Engineer: A glutamate on one of the target's helices sits in the middle of this site, within reach of both antibody chains. The target is a winged helix DNA-binding domain-containing protein from Pseudonocardiaceae, or possibly one domain of it.

Its sequence is: MTDDERRALRHAAEGAVLFHSGLWGVPTGFLWAGPDGGPAGRVPQWVTEALTVLERRGLVVFRVVLGTKDVAVRVTEAGLRALGRKNTA

The starting antibody Fv is: VH: EVQLVQSGAEVKKPGASVKVSCKASGYDFDDYSMHWVRQAPGQGLEWIGYISPIDGFATYRRKFQGRVTMTADTSTSTVYMELSSLRSEDTAVYYCARIPGIILGVYAFAYWGQGTLVTVSS VL: DVQVTQSPSSLSASVGDRVTITCRSSQSIDEGNYNNDFSWYLHKPGKAPQLLIYEISNRASGVPDRFSGSGSGTDFTLTISSLQPEDFATYYCQQRYGVSYTFGQGTKVEIK

Structure prediction before any mutation:
Amino acid sequence: MTDDERRALRHAAEGAVLFHSGLWGVPTGFLWAGPDGGPAGRVPQWVTEALTVLERRGLVVFRVVLGTKDVAVRVTEAGLRALGRKNTA
Amino acid sequence: EVQLVQSGAEVKKPGASVKVSCKASGYDFDDYSMHWVRQAPGQGLEWIGYISPIDGFATYRRKFQGRVTMTADTSTSTVYMELSSLRSEDTAVYYCARIPGIILGVYAFAYWGQGTLVTVSS
Amino acid sequence: DVQVTQSPSSLSASVGDRVTITCRSSQSIDEGNYNNDFSWYLHKPGKAPQLLIYEISNRASGVPDRFSGSGSGTDFTLTISSLQPEDFATYYCQQRYGVSYTFGQGTKVEIK
Repeated sequence: MTDDERRALRHAAEGAVLFHSGLWGVPTGFLWAGPDGGPAGRVPQWVTEALTVLERRGLVVFRVVLGTKDVAVRVTEAGLRALGRKNTA
Repeated sequence: EVQLVQSGAEVKKPGASVKVSCKASGYDFDDYSMHWVRQAPGQGLEWIGYISPIDGFATYRRKFQGRVTMTADTSTSTVYMELSSLRSEDTAVYYCARIPGIILGVYAFAYWGQGTLVTVSS
Repeated sequence: DVQVTQSPSSLSASVGDRVTITCRSSQSIDEGNYNNDFSWYLHKPGKAPQLLIYEISNRASGVPDRFSGSGSGTDFTLTISSLQPEDFATYYCQQRYGVSYTFGQGTKVEIK
């Protein structure tokens, strides 16, 4: 996992990333979540590229809902393990 | 052990700025966001916002946007919160706080600094 | 912004009493578009807040089992089954919604 992927995964775990599934004619993509729970602008391209890889690897997940609401990008159990190590005695 | 040690008390006049520091130890500083919470005298707890130290990304509650700036210095493991255009209602104890860990899935403040009293008076 | 209303604002109780504190949120925890969590804190003057309950009902490390949390939707409850002398403090609920954290206004539990 690259440094950019780790950074993007942490932002998703914090609840900072939304997925916009789009309306007709409006591009899909990832957005920052604002403090009121709504969108706060598009993420930088490096975040988009990182999240695309993370989704393909099953480290993040989001529901695709066209033309309705932005949805949270959620971190999977595998994604949480990838952020750190579980230590057992 | 996780420790959050804040700078000392401040006395400021209305219109000034204050910069409170929070030095972290006992964990990998870049792996965790730092939150700020305040409590004015006779009032409840109020979340201000957070900063991610690895890239400087920060989010602030709307009432503080335009007056608050958070920064992080990874070389000293220290987060700063600066509040400008101070008013008497900004008199409060300011806390830095951290969640236990993203990998635990716990989104509640388990670790707190000792608090920094900021007094705004003429 | 999410708003969280806590009641009562204060209460008086004796050692051994059962104490119940409630919070109501403007944002249901069951609506699934955003990350959403609910927690409780104890706060004494001159000290940092102490986490009691996270994820509605899980006790934080070292918290006695007389503290319990419950709730769903918009309504949440902290119960202290048998109040002890060290439990006289102010209690706060808190909801996390997306990136934001909102505290209730607090409940002061005083000795009767």

How do they meet?

Analyst: Every structure and effect on binding here comes from computation, with no experiment behind it. With each chain numbered sequentially, that glutamate is target Glu14. Heavy Ser33 hydrogen-bonds to it, heavy Ile102 rests against it, and light Arg96 bonds to its backbone. CDR-H2 lies along target Arg7 and His11, while the light chain also reaches neighbouring loops.

Engineer: What does heavy I103E, in CDR-H3, do?

Analyst: The mutant ranks higher and becomes the current lead. Glutamate lies against target Leu83 and Gly84 at a helix end, just as isoleucine does, so the contacts don't explain the gain. A negative charge may suit a stretch that includes target Arg81, Arg85 and Lys86.

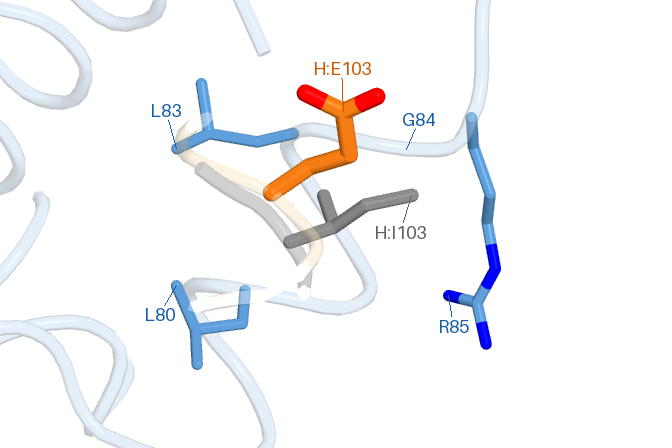
Heavy I103E is shown with the old side chain in gray, the new one in orange, and target Leu80, Leu83, Gly84 and Arg85 in blue. These views use one predicted model apiece and draw its polar contacts as dashes; some don't hold up in repeat predictions, and the text doesn't count them.

Engineer: And light R96I, in CDR-L3?

Analyst: It scores below the current lead. Arginine hydrogen-bonds to the backbone of target Ala13 and Glu14, whereas isoleucine makes no lasting contact. Light Asn35 picks up a bond to target Ala13, but heavy Thr59 leaves target Pro35. Arginine probably suits the carbonyls exposed where this helix ends.

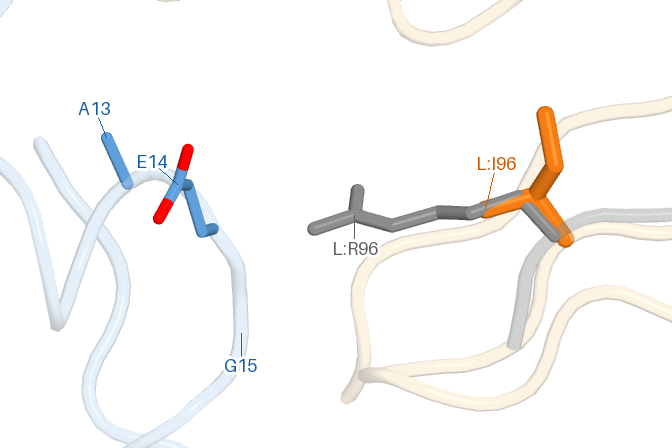
Light R96I is shown with target Ala13, Glu14 and Gly15.

Engineer: How does heavy E103L fare?

Analyst: The modelled interface deteriorates, so glutamate stays. Leucine still touches target Leu83 and Gly84, but heavy Ile102 loses target Glu14 and light Val99 loses target Gly15. A hydrophobic side chain seems less suitable here than an acidic one.

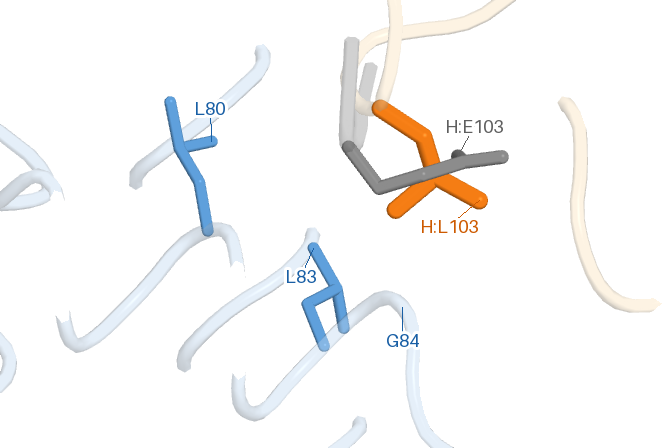
Heavy E103L appears beside target Leu80, Leu83 and Gly84.

Engineer: What about light E31Q, in CDR-L1?

Analyst: It ranks about the same and isn't kept. The glutamate only grazes target Arg74, and glutamine has no stable partner, which suggests this charge adds little. Heavy Ile102 also slips off target Leu83 without evident cost.

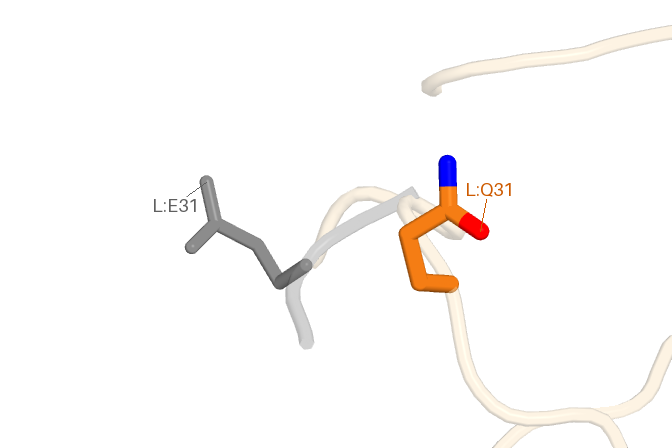
Light E31Q is shown with the old binder laid onto the new pose.

Engineer: Suppose heavy F57I, in CDR-H2, comes with light R96Y.

Analyst: That mutant is far less likely to bind, by the model. Heavy Phe57 covers target His11, Ala16 and Trp32, and the smaller isoleucine misses Ala16. Light Tyr96 keeps the backbone bond to target Glu14 but drops the one to Ala13. Reduced packing and poorer hydrogen bonding could both contribute, and their shares can't be separated.

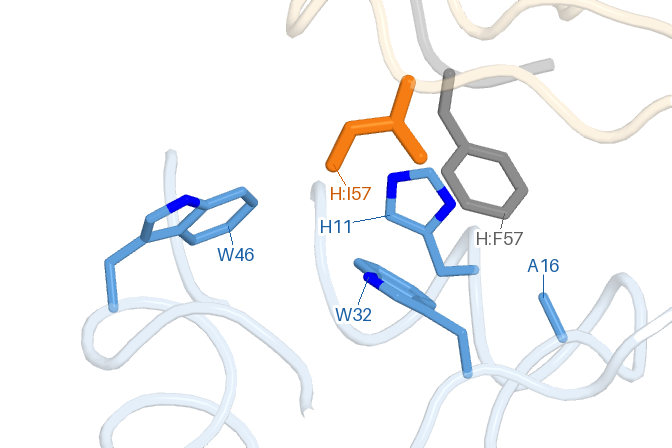
Heavy F57I is drawn among target His11, Ala16, Trp32 and Trp46.

Engineer: What happens with heavy I102F, in CDR-H3?

Analyst: It scores level with the current lead, which stays. Isoleucine touches target Arg10, Ala13, Glu14 and Leu83, while phenylalanine keeps only Ala13 and Glu14. Other contacts go too, including heavy Tyr107's hydrogen bond. The larger hydrophobic ring may compensate, though the contacts don't show how.

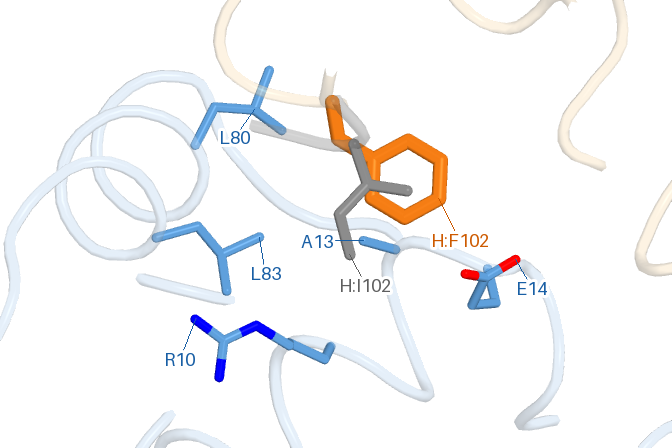
Heavy I102F is shown with target Arg10, Ala13, Glu14, Leu80 and Leu83.

Engineer: And light E31D together with light Y34P, both in CDR-L1?

Analyst: The modelled interface improves, and both changes join the current lead. Light Tyr34 touches target Leu18 and hydrogen-bonds with Gly37 and Arg74; proline instead sits against target Ala72 and Arg74. Light Asn35 gains contact with target Gly15, while light Asp31 holds nothing steadily. Proline may settle the loop, but neither change is tested alone.

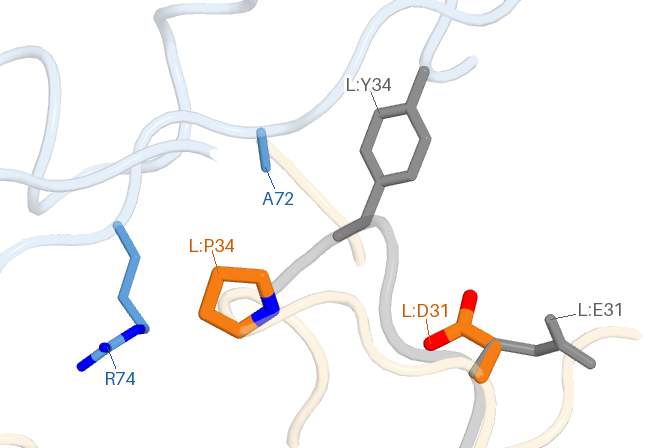
Light Y34P and E31D appear with target Ala72 and Arg74, the old binder laid onto the new pose.

Engineer: How about heavy D31E, in CDR-H1, with heavy F57N?

Analyst: The pair ranks lower. Heavy Glu31 trades aspartate's salt bridge to target Lys86 for bridges to Arg6 and Arg10. Heavy Asn57 merely brushes target His11 and Trp32, where the ring lay against both. Losing that aromatic packing may outweigh the new bridges, although either change could be responsible.

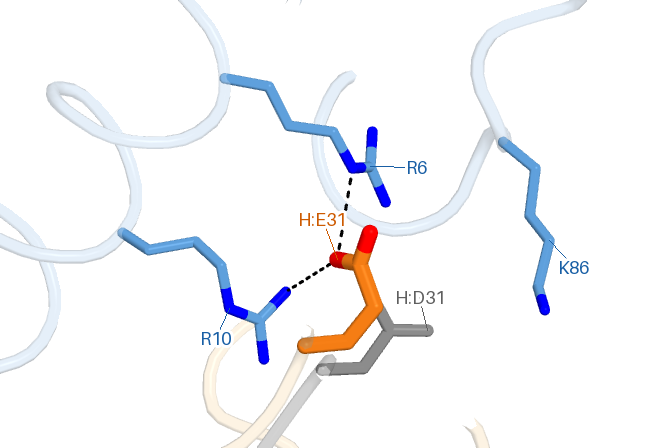
Heavy D31E is drawn with target Arg6, Arg10 and Lys86.

Engineer: What does heavy I102E give?

Analyst: It scores far below the current lead. Glutamate keeps none of isoleucine's contacts, heavy Glu103 comes away from target Leu83 and Gly84, and light Pro34 leaves target Ala72. Since phenylalanine is tolerated, the likely trouble is putting a negative charge on a partly hydrophobic patch beside target Glu14.

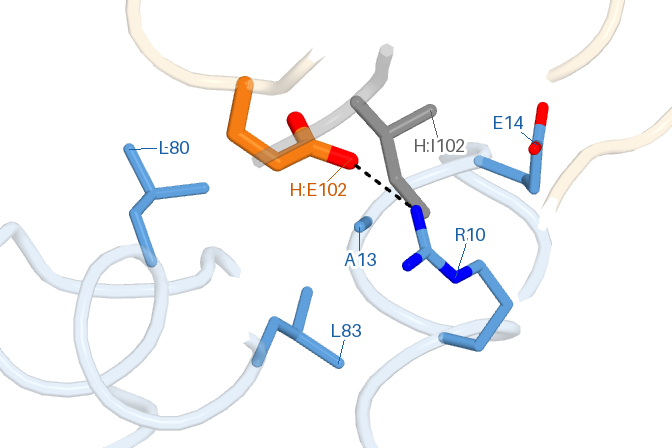
Heavy I102E appears with target Arg10, Ala13, Glu14, Leu80 and Leu83.

Engineer: And heavy I54V, in CDR-H2?

Analyst: The ranking hardly moves, and isoleucine stays. Both side chains rest on target Arg7, so the extra carbon appears dispensable.

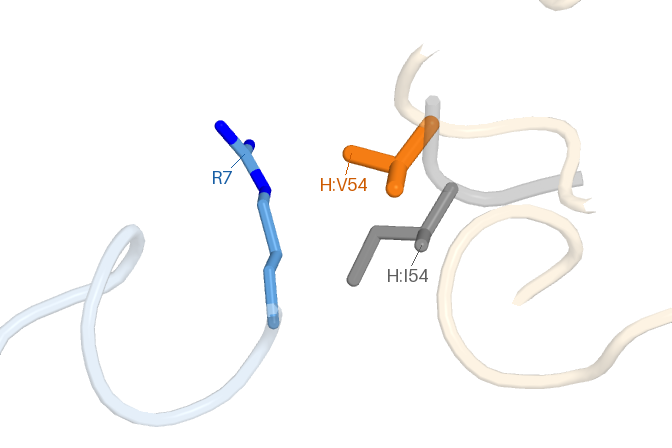
Heavy I54V is shown beside target Arg7.

Engineer: Where does heavy Y107F, in CDR-H3, land?

Analyst: About even with the current lead, so it isn't carried forward. The ring still meets target Ala13, but without the hydroxyl it cannot bond to that residue's backbone. Heavy Ile102 also loses target Leu83. The hydrogen bond apparently counts for little.

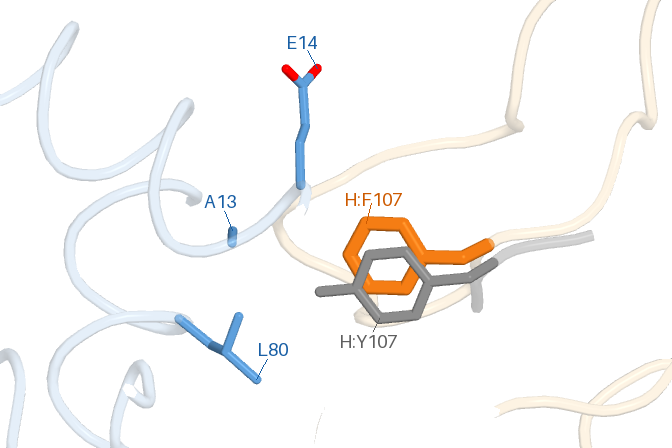
Heavy Y107F is drawn with target Ala13, Glu14 and Leu80.

Engineer: What about heavy S52D, in CDR-H2?

Analyst: It scores much the same, and serine remains. Serine scarcely reaches target His11, whereas aspartate presses against His11 and Arg10 and forms a salt bridge with the latter. It also comes close to target Glu14, so repulsion may cancel the attraction.

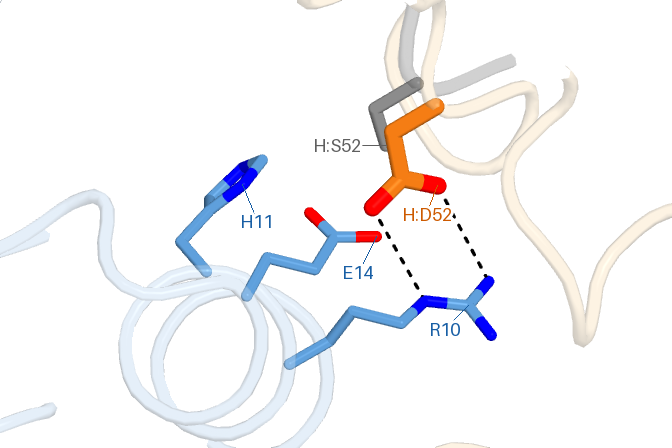
Heavy S52D appears among target Arg10, His11 and Glu14.

Engineer: How does heavy G101P, in CDR-H3, compare?

Analyst: This mutant is more likely to bind, by the model, and becomes the current lead. Neither residue has a steady hold on the target. Elsewhere, heavy Tyr50 gains packing against target Glu14, while heavy Phe57 loses target Ala16 and heavy Ile102 loses target Arg10 and Ala13. Those exchanges don't readily explain the gain; proline may restrict a flexible loop to a useful shape.

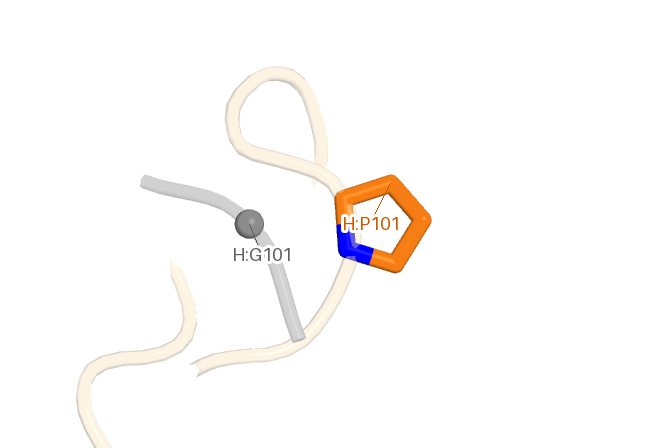
Heavy G101P is shown in close-up.

Engineer: And heavy D55L, in CDR-H2?

Analyst: The modelled interface deteriorates sharply. Aspartate hydrogen-bonds to target His11, while leucine can only lie against His11 and Arg7. The histidine seems to need a polar partner, and an acid may also suit the nearby arginine.

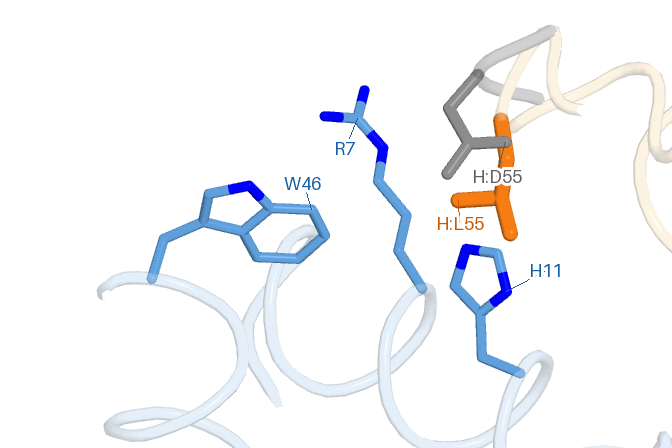
Heavy D55L is drawn with target Arg7, His11 and Trp46.

Engineer: What if heavy M34I, in CDR-H1, accompanies light P34Y?

Analyst: The rank is essentially unchanged, and neither is kept. Heavy position 34 makes no lasting target contact either way. Light Tyr34 gives up proline's packing against target Ala72 and Arg74, instead touching Lys69 and bonding to the backbone of Asp70. This loop may have alternative ways to sit, which cautions against crediting proline alone for the earlier gain.

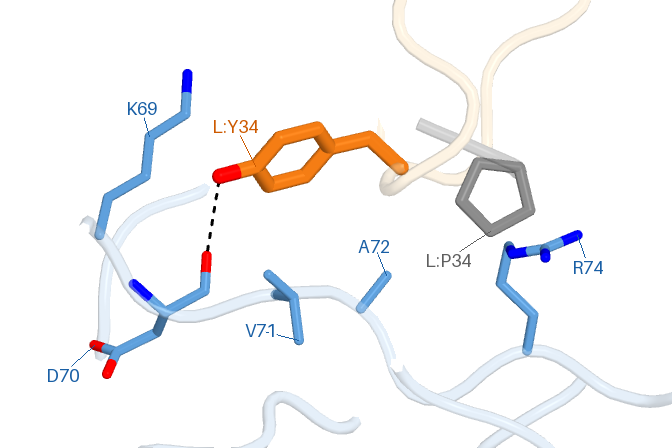
Light P34Y appears with target Lys69, Asp70, Val71, Ala72 and Arg74.

Engineer: What does heavy E103I do in this background?

Analyst: It ranks lower. Glutamate touches target Gly84, while isoleucine leans on Arg81 instead. This agrees with the earlier comparisons here and again suggests a preference for acid near a basic stretch, even without a salt bridge.

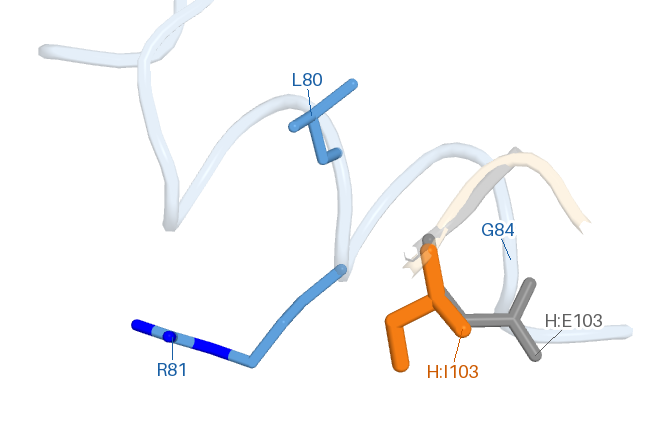
Heavy E103I is shown with target Leu80, Arg81 and Gly84.

Engineer: And heavy S33T, in CDR-H1, with heavy Y107P?

Analyst: That mutant ranks far lower. Threonine preserves serine's hydrogen bond to target Glu14, but proline loses tyrosine's hold on target Ala13. The pose shifts, and although new contacts form, heavy Asp31, Tyr50 and Phe57 lose contacts with target Arg10, Glu14 and His11, respectively. Removing the aromatic ring or constraining the backbone could be the cause, though threonine can't be cleared.

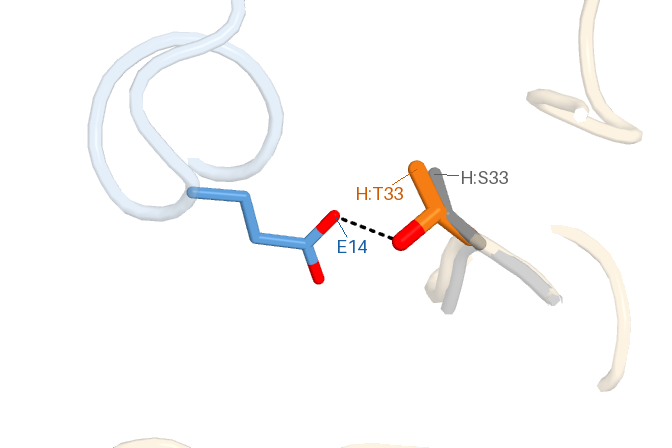
Heavy S33T appears beside target Glu14, with the old binder laid onto the new pose.

Engineer: Which design ranks highest overall?

Analyst: The one carrying heavy G101P and I103E with light E31D and Y34P. It scores far above the start, and its interface is predicted with confidence.

Its sequence is: VH: EVQLVQSGAEVKKPGASVKVSCKASGYDFDDYSMHWVRQAPGQGLEWIGYISPIDGFATYRRKFQGRVTMTADTSTSTVYMELSSLRSEDTAVYYCARIPPIELGVYAFAYWGQGTLVTVSS VL: DVQVTQSPSSLSASVGDRVTITCRSSQSIDDGNPNNDFSWYLHKPGKAPQLLIYEISNRASGVPDRFSGSGSGTDFTLTISSLQPEDFATYYCQQRYGVSYTFGQGTKVEIK

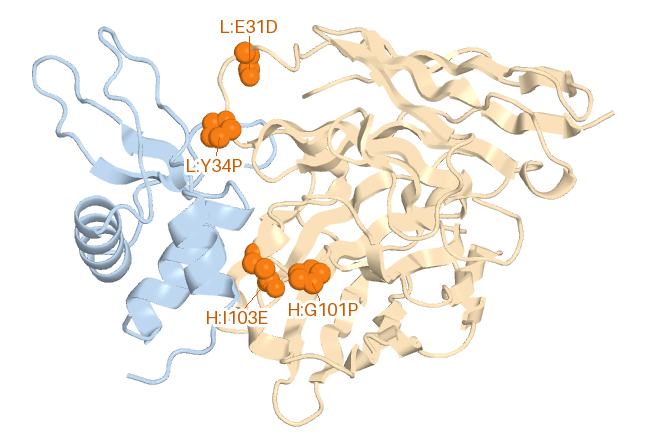
The final complex is shown with the target in pale blue, the binder in pale orange and the side chains that differ from the start as orange spheres.

Engineer: So what does this target want from a binder?

Analyst: The predictions favor polar partners along the helix bearing target Glu14: light Arg96 for its backbone and heavy Asp55 for target His11, with heavy Ser33 bonding to Glu14 itself. In CDR-H3 they favor proline at 101, a hydrophobic side chain at 102 and glutamate at 103. Aromatic rings at heavy 57 and 107 look worth keeping, though they are removed only in paired changes. Light Asp31 and Pro34 are likewise supported only as a pair.

There is some latitude at heavy 52 and 54, and heavy 107 can spare its hydroxyl. By the model, avoid an acid at heavy 102, and avoid aliphatic replacements for heavy Asp55, heavy Glu103 or light Arg96.